Student: An arginine on a helix lies amid the binding site of this target, the ferric uptake regulation protein from an Armatimonadota bacterium.

The target sequence is MNDSFERFVNLLKRRGLKHTSQRREILRQFLEMGGHVSAEELYSRMRQTNPGIGFSTVYRTLNLLADCGLARRVHFEDGRTRFDANTGAHHDHLVCERCGKTIEFSVPEVERLQEAVAASHGFEVRHHRLELYGLCADCRRALSSSSEADA

The starting minibinder, 65 residues long, is SKEERREILNRMAEILDRMLDRVERMINRNAGGDDEKQEILERIKRILDRMLDSVLNELERLAAQ

A model of the two together, with the target as the first chain:
């Protein structure tokens, strides 16, 4: 937790933005909630203890956290953007372009290859995002019954 | 359409977020400087914050449908 606060404060300084008690509390509660947190869900929780908090403040702070690598953006079928705390776990996604189904995955071998590529180019990787777009199994089956000749 | 409205609102939120970042940086740069300029910038920030609040609330209403 203290390391996350220091990283966030350093980003804010680099961007010319102020670290505020509200931004610190937003980070604290975001890390406690875990899972895929929307700005509205965090805002609703924050209002219980910080009634003066603005929805825009929560939204903007989550975007700053994503920009500094402390959060990852995840898109759900309901159209809401959600955020995961970046705790070192990889949240790679398969996204169905037809129905919007999203499947999370993590494959250590893929991560090693990404790191090897970055190292071969002298890069320090600070964060990454991997999304694969296509058709889920259900959509593939629905299409195969009538459209195999078209494929 | 609902998807077109959602796309427009998301774009508005992005624009407002970038404007608010810029205004906040201007406020911080002017700290301890011209008081009239500071008051104007703070007023602009409040307006943009309210606009972003409205956009975010509408996005939530669409998502709840």

How does the binder meet that arginine?

Tutor: The structures and outcomes here are all computed predictions, untested by experiment. That arginine, target R60, forms salt bridges with binder D17, D21 and E24, while binder L20 and L52 lie against it. The binder's first helix also reaches the target loops around G16 and G79, and its second covers target F55, S56 and Y59. Each variant is built on and compared with the best design so far, the template.

Student: What do E to K at position 3 and R to M at position 6 do to complex formation?

Tutor: Complex formation is predicted to be favoured. Position 3 has no lasting target contact either way, and methionine rests on target G79 as arginine did. The contacts don't explain the gain, and neither edit can be credited alone. Both enter the template.

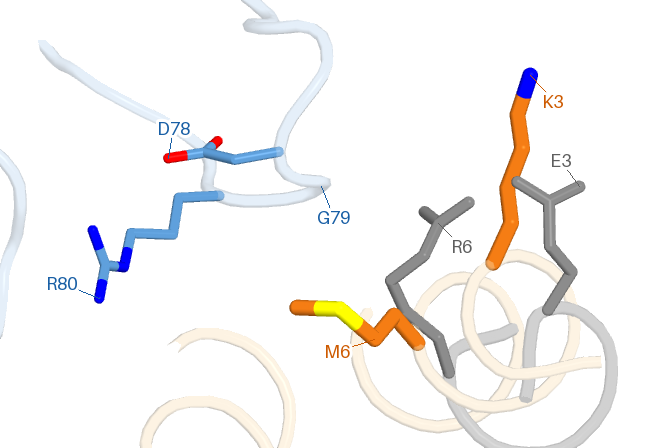
R to M at 6 and E to K at 3 are shown with target D78, G79 and R80, with old side chains gray, new ones orange and target residues blue. Only one of the repeated predictions is pictured each time, with dashes for its possible hydrogen bonds; the text follows the consensus of the predictions, so the two can differ.

Student: Should I expect L to I at position 20 and L to F at position 56 to leave binding intact, or change it?

Tutor: Expect a change, much for the worse. Binder L20 lay against target R60, and L56 against target F55 and Y59. The variant cannot be placed reliably. Both replacements are hydrophobic, so shape may matter at one or both positions.

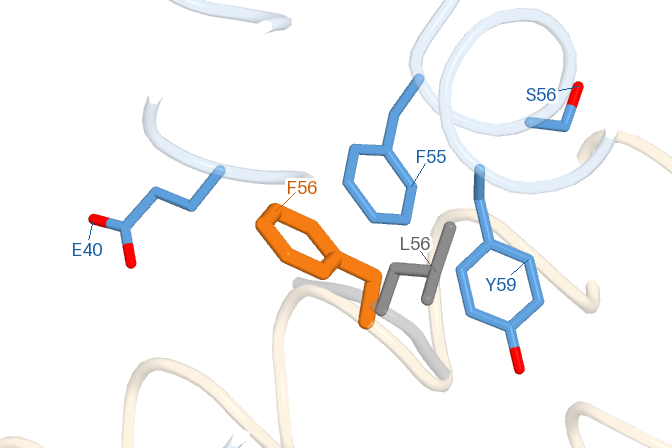
L to F at 56 is shown with target E40, F55, S56 and Y59.

Student: Is binding impaired by D to T at position 17 and N to Q at position 28?

Tutor: Yes, severely, in the prediction. Binder D17 paired with target R60 and hydrogen-bonded to N63, while binder N28 bonded to the backbone of target G16. No dependable complex emerges. Threonine's branching or glutamine's extra length might be responsible.

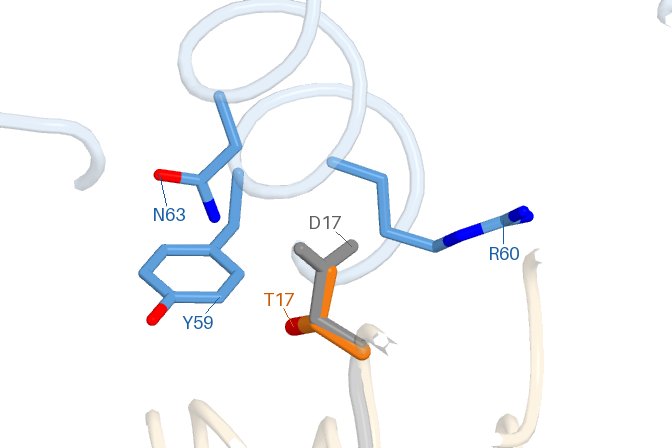
D to T at 17 is overlaid on the earlier pose, with target Y59, R60 and N63.

Student: How does a variant with L to A at position 20 and E to L at position 24 compare with the template in affinity?

Tutor: Its predicted affinity falls far short, and its placement is uncertain. Alanine shortens the side chain lying on target R60. Leucine cannot keep binder E24's salt bridges to target R23 and R60, a plausible cost, though not isolated here.

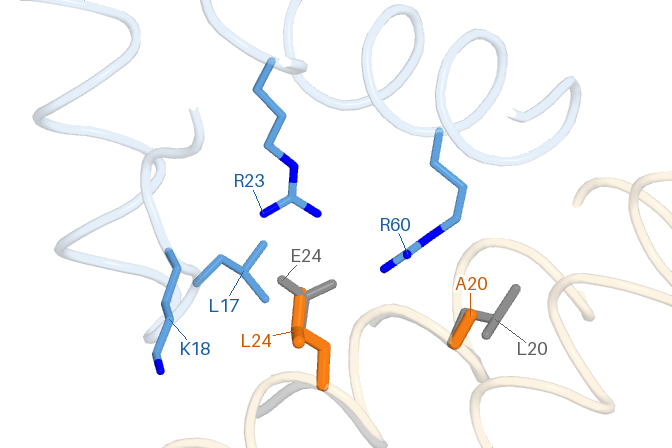
E to L at 24 and L to A at 20 are overlaid on the earlier pose, with target L17, K18, R23 and R60.

Student: Are L to G at position 52 and L to V at position 56 likely to harm binding?

Tutor: Yes, they are predicted to be very harmful. These second-helix leucines together covered target F55, S56, Y59 and R60, and the variant finds no convincing arrangement. Smaller side chains probably leave that surface poorly covered, and glycine may also loosen the helix.

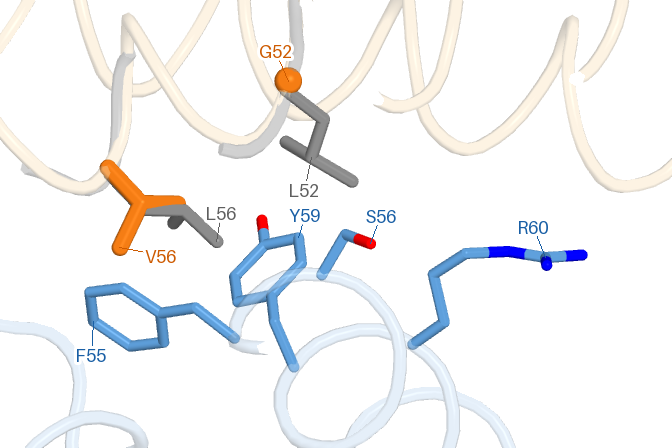
L to V at 56 and L to G at 52 are overlaid on the earlier pose, with target F55, S56, Y59 and R60.

Student: What is the outlook for complex formation with I to A at position 8 and D to S at position 17?

Tutor: It is predicted to be favoured. Position 8 stays off the interface. Serine gives up the salt bridge to target R60 but keeps the contact with Y59 and the hydrogen bond to N63. Binder E14 gains a backbone hydrogen bond to target Y59, and binder D21 now touches target L17. A small polar residue may let the helix settle better, though either edit could contribute. Both join the template.

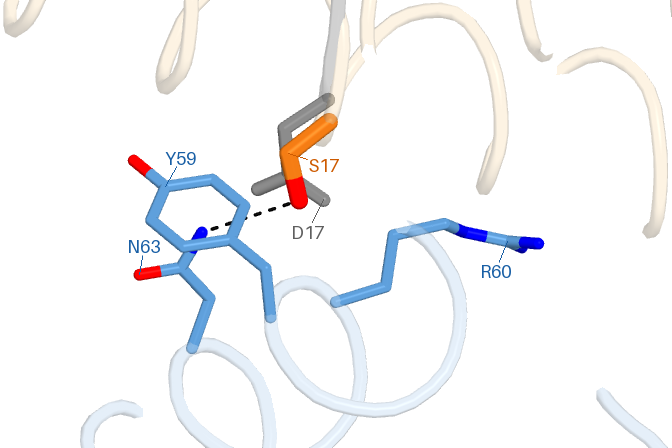
D to S at 17 is shown with target Y59, R60 and N63.

Student: Would L to A at position 20 and L to G at position 56 change binding?

Tutor: Yes, the model has it changing greatly for the worse. Alanine still reaches target R60, but glycine only grazes target F55 and loses Y59. Uncovering those aromatic rings seems the likelier cause.

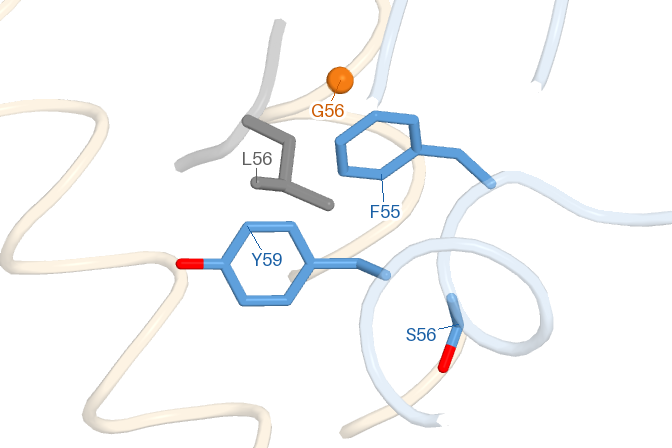
L to G at 56 is shown with target F55, S56 and Y59.

Student: Do D to N at position 49 and L to M at position 59 impair binding?

Tutor: Yes, predicted binding is badly impaired. Binder D49 hydrogen-bonded to target S56, whereas asparagine bonds to target R60. Methionine brings position 59 onto target F55, but the binder shifts, and its M6 and N10 leave target G79. New contacts need not mean a better interface.

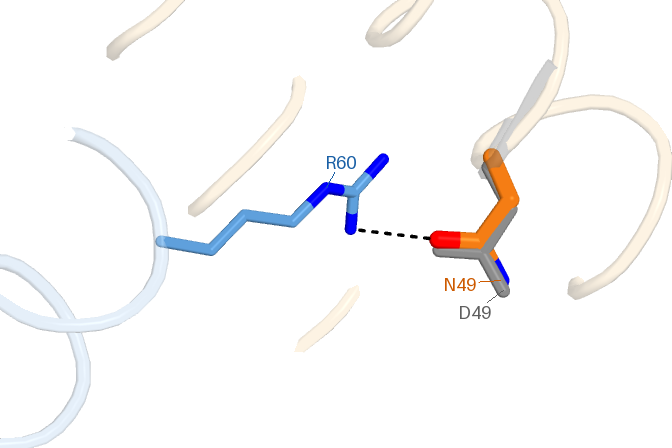
D to N at 49 is shown with target R60, with the old binder overlaid on the new pose.

Student: How does affinity compare with the template's after L to A at position 20 and D to N at position 49?

Tutor: It is computed to fall far short. The original residues touched target R60 and S56 respectively, and the variant's contacts are too uncertain to read. Asparagine at 49 recurs in a poor variant, suggesting that aspartate's charge matters there.

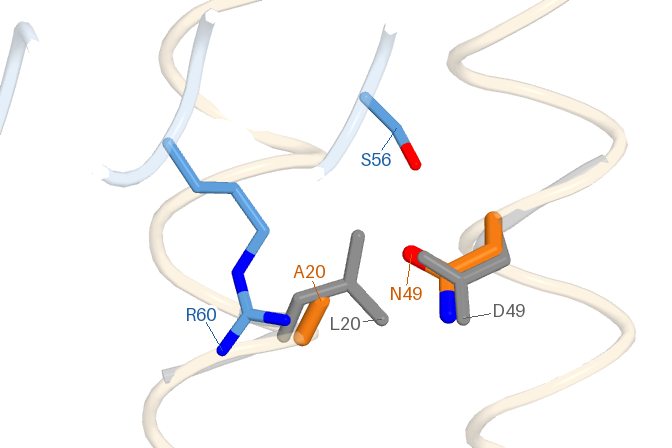
D to N at 49 and L to A at 20 are overlaid on the earlier pose, with target S56 and R60.

Student: Is harm to binding likely from M to E at position 51 and L to G at position 56?

Tutor: Yes, great harm is predicted. Position 51 has no stable target contact before or after. Glycine again leaves target F55 and Y59 largely uncovered, and binder L52 loses target R60, so the disturbance may spread along the helix.

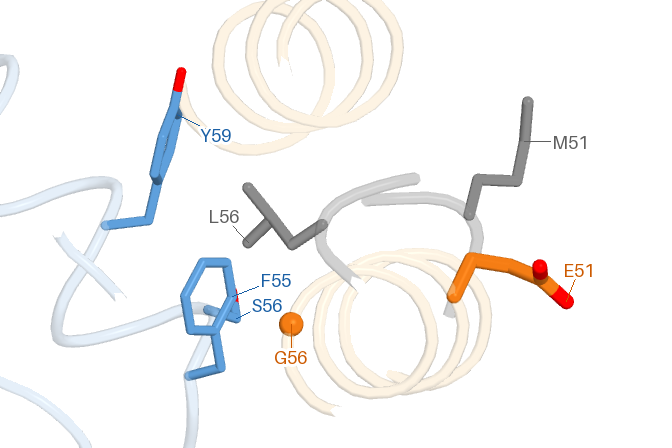
L to G at 56 and M to E at 51 are shown with target F55, S56 and Y59.

Student: How do K to E at position 45 and E to M at position 60 affect complex formation?

Tutor: They are predicted to leave it about the same. Binder K45 sat near target R60, and binder E60 near target E40, both like-charge pairings. The edits remove these, along with a salt bridge to target R80, while methionine still touches target E40 and F55. Gains and losses may cancel. The template stays.

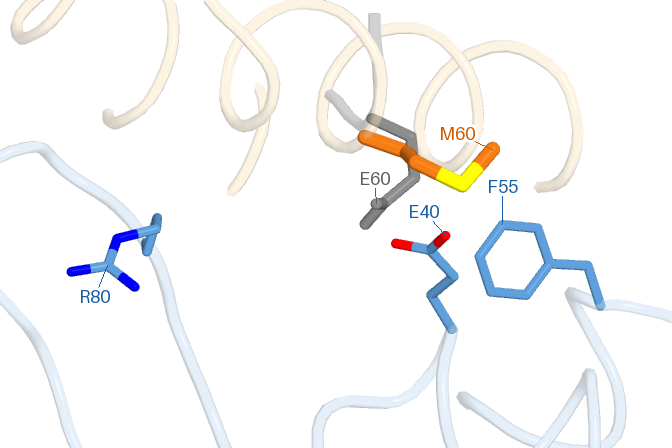
E to M at 60 is shown with target E40, F55 and R80.

Student: Should L to A at position 20 and I to K at position 44 leave binding intact, or change it?

Tutor: They are expected to leave it essentially intact. Alanine keeps contact with target R60, position 44 stays off the interface, and binder D49 trades its bond to target S56 for a salt bridge with R60. Leucine at 20 is dispensable here, which casts suspicion on the edits previously paired with this alanine. Neither edit is kept.

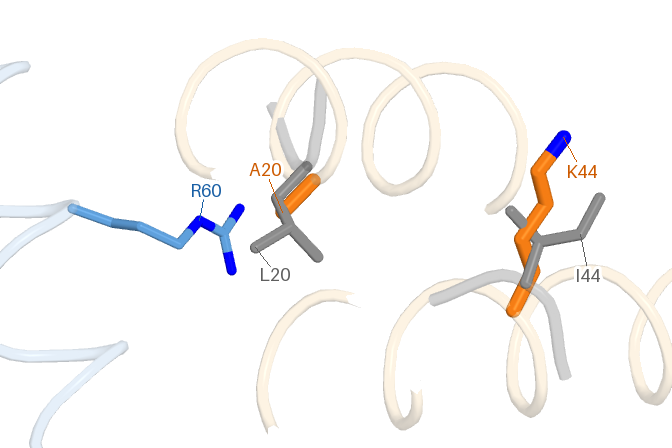
L to A at 20 and I to K at 44 are shown with target R60.

Student: Is binding impaired by M to R at position 6 and D to E at position 49?

Tutor: Yes, heavily, according to the model. The restored arginine still rests on target G79. Glutamate keeps the charge at 49 but loses the hydrogen bond, only brushing target S56 and R60. Length may therefore matter there, although the reversal at 6 could share the blame.

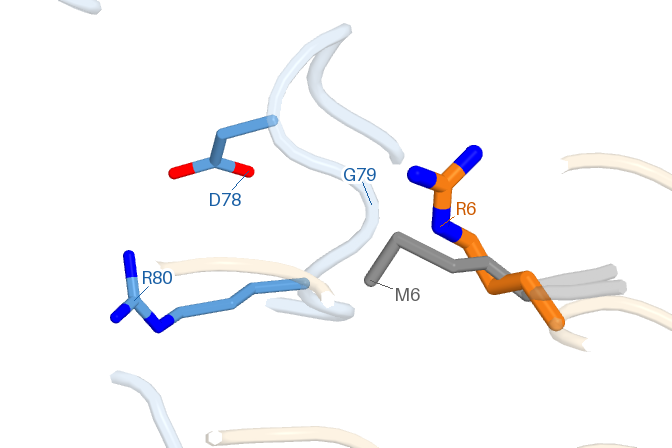
M to R at 6 is shown with target D78, G79 and R80.

Student: Where does affinity stand against the template with E to R at position 39 and L to G at position 56?

Tutor: Far below it, by prediction. Neither residue at 39 holds the target. Glycine scarcely meets target F55 and loses Y59, and binder L52's new contact with F55 apparently cannot compensate. Every variant with glycine at 56 has fared badly, whatever its partner edit.

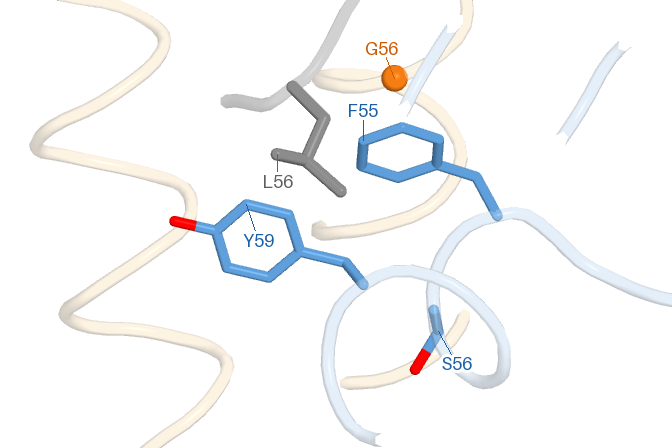
L to G at 56 appears beside target F55, S56 and Y59.

Student: Are E to D at position 24 and D to N at position 53 likely to be harmful?

Tutor: Yes, modelled binding suffers greatly, with no trustworthy placement. Binder D53 only skimmed target F55 and S56, whereas binder E24 touched target L17 and bridged R23 and R60. Aspartate may be too short to serve both arginines.

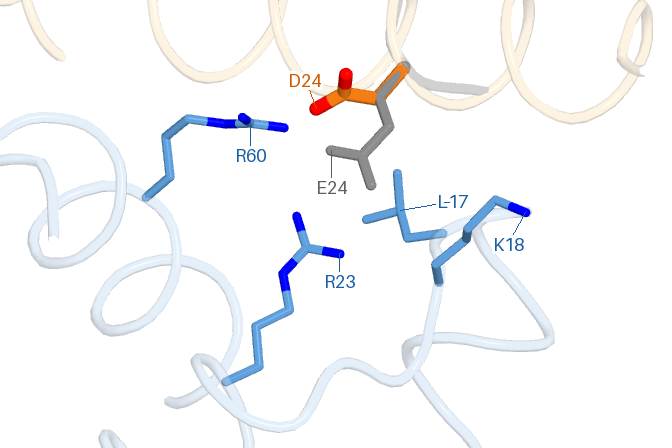
E to D at 24 is overlaid on the earlier pose, with target L17, K18, R23 and R60.

Student: What happens to complex formation with R to K at position 25 and D to Q at position 49?

Tutor: It is predicted to be strongly disfavoured. Binder R25 lay against target R15 and G16, and binder D49 bonded to target S56. The new contacts are unresolved. The result fits a preference for aspartate at 49, without clearing the lysine.

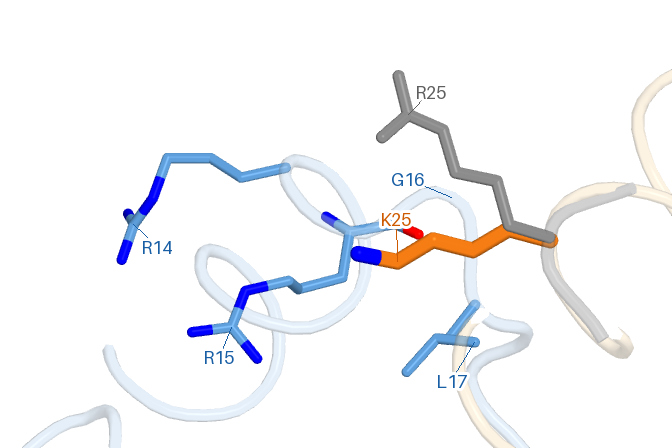
R to K at 25 is overlaid on the earlier pose, with target R14, R15, G16 and L17.

Student: Would L to F at position 20 and E to D at position 24 preserve binding, or change it?

Tutor: The predicted change is sharply for the worse. Both original residues met target R60, and the variant has no well-defined fit. Phenylalanine might crowd that arginine, or aspartate might again lack the reach.

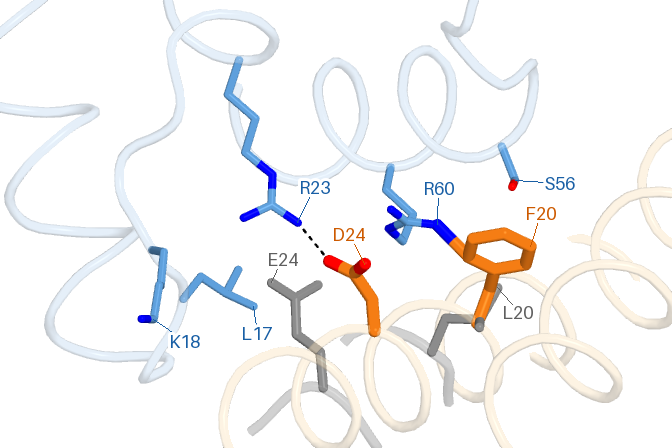
E to D at 24 and L to F at 20 are shown with target L17, K18, R23, S56 and R60.

Student: Which design comes out best overall?

Tutor: The template carrying E to K at position 3, R to M at position 6, I to A at position 8 and D to S at position 17. It is predicted to bind far better than the start, with a confidently modelled interface.

Its sequence is SKKERMEALNRMAEILSRMLDRVERMINRNAGGDDEKQEILERIKRILDRMLDSVLNELERLAAQ

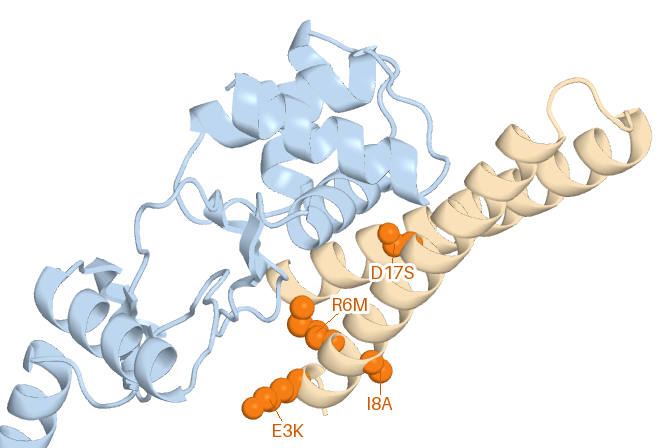
The whole final complex shows the target in pale blue, the binder in pale orange and side chains that differ from the start as orange spheres.

Student: What does this target want from a binder?

Tutor: The predictions favour acidic side chains around target R60 and hydrophobic cover beside it. Binder D21 and E24 pair with that arginine, and glutamate at 24 also reaches target R23. Binder L52 and L56 cover the patch around target F55 and Y59, with the stronger evidence for L56. Aspartate suits position 49, near target S56, and a small polar serine suits position 17, near target N63.

They disfavour glycine at 52 or 56, valine or phenylalanine at 56, a shorter or uncharged residue at 24, and asparagine, glutamine or glutamate at 49. Alanine at 20 can be tolerated, as can glutamate at 45 together with methionine at 60. Because the edits all come in pairs, these preferences remain inferences, firmest where a position gives the same result with different partners.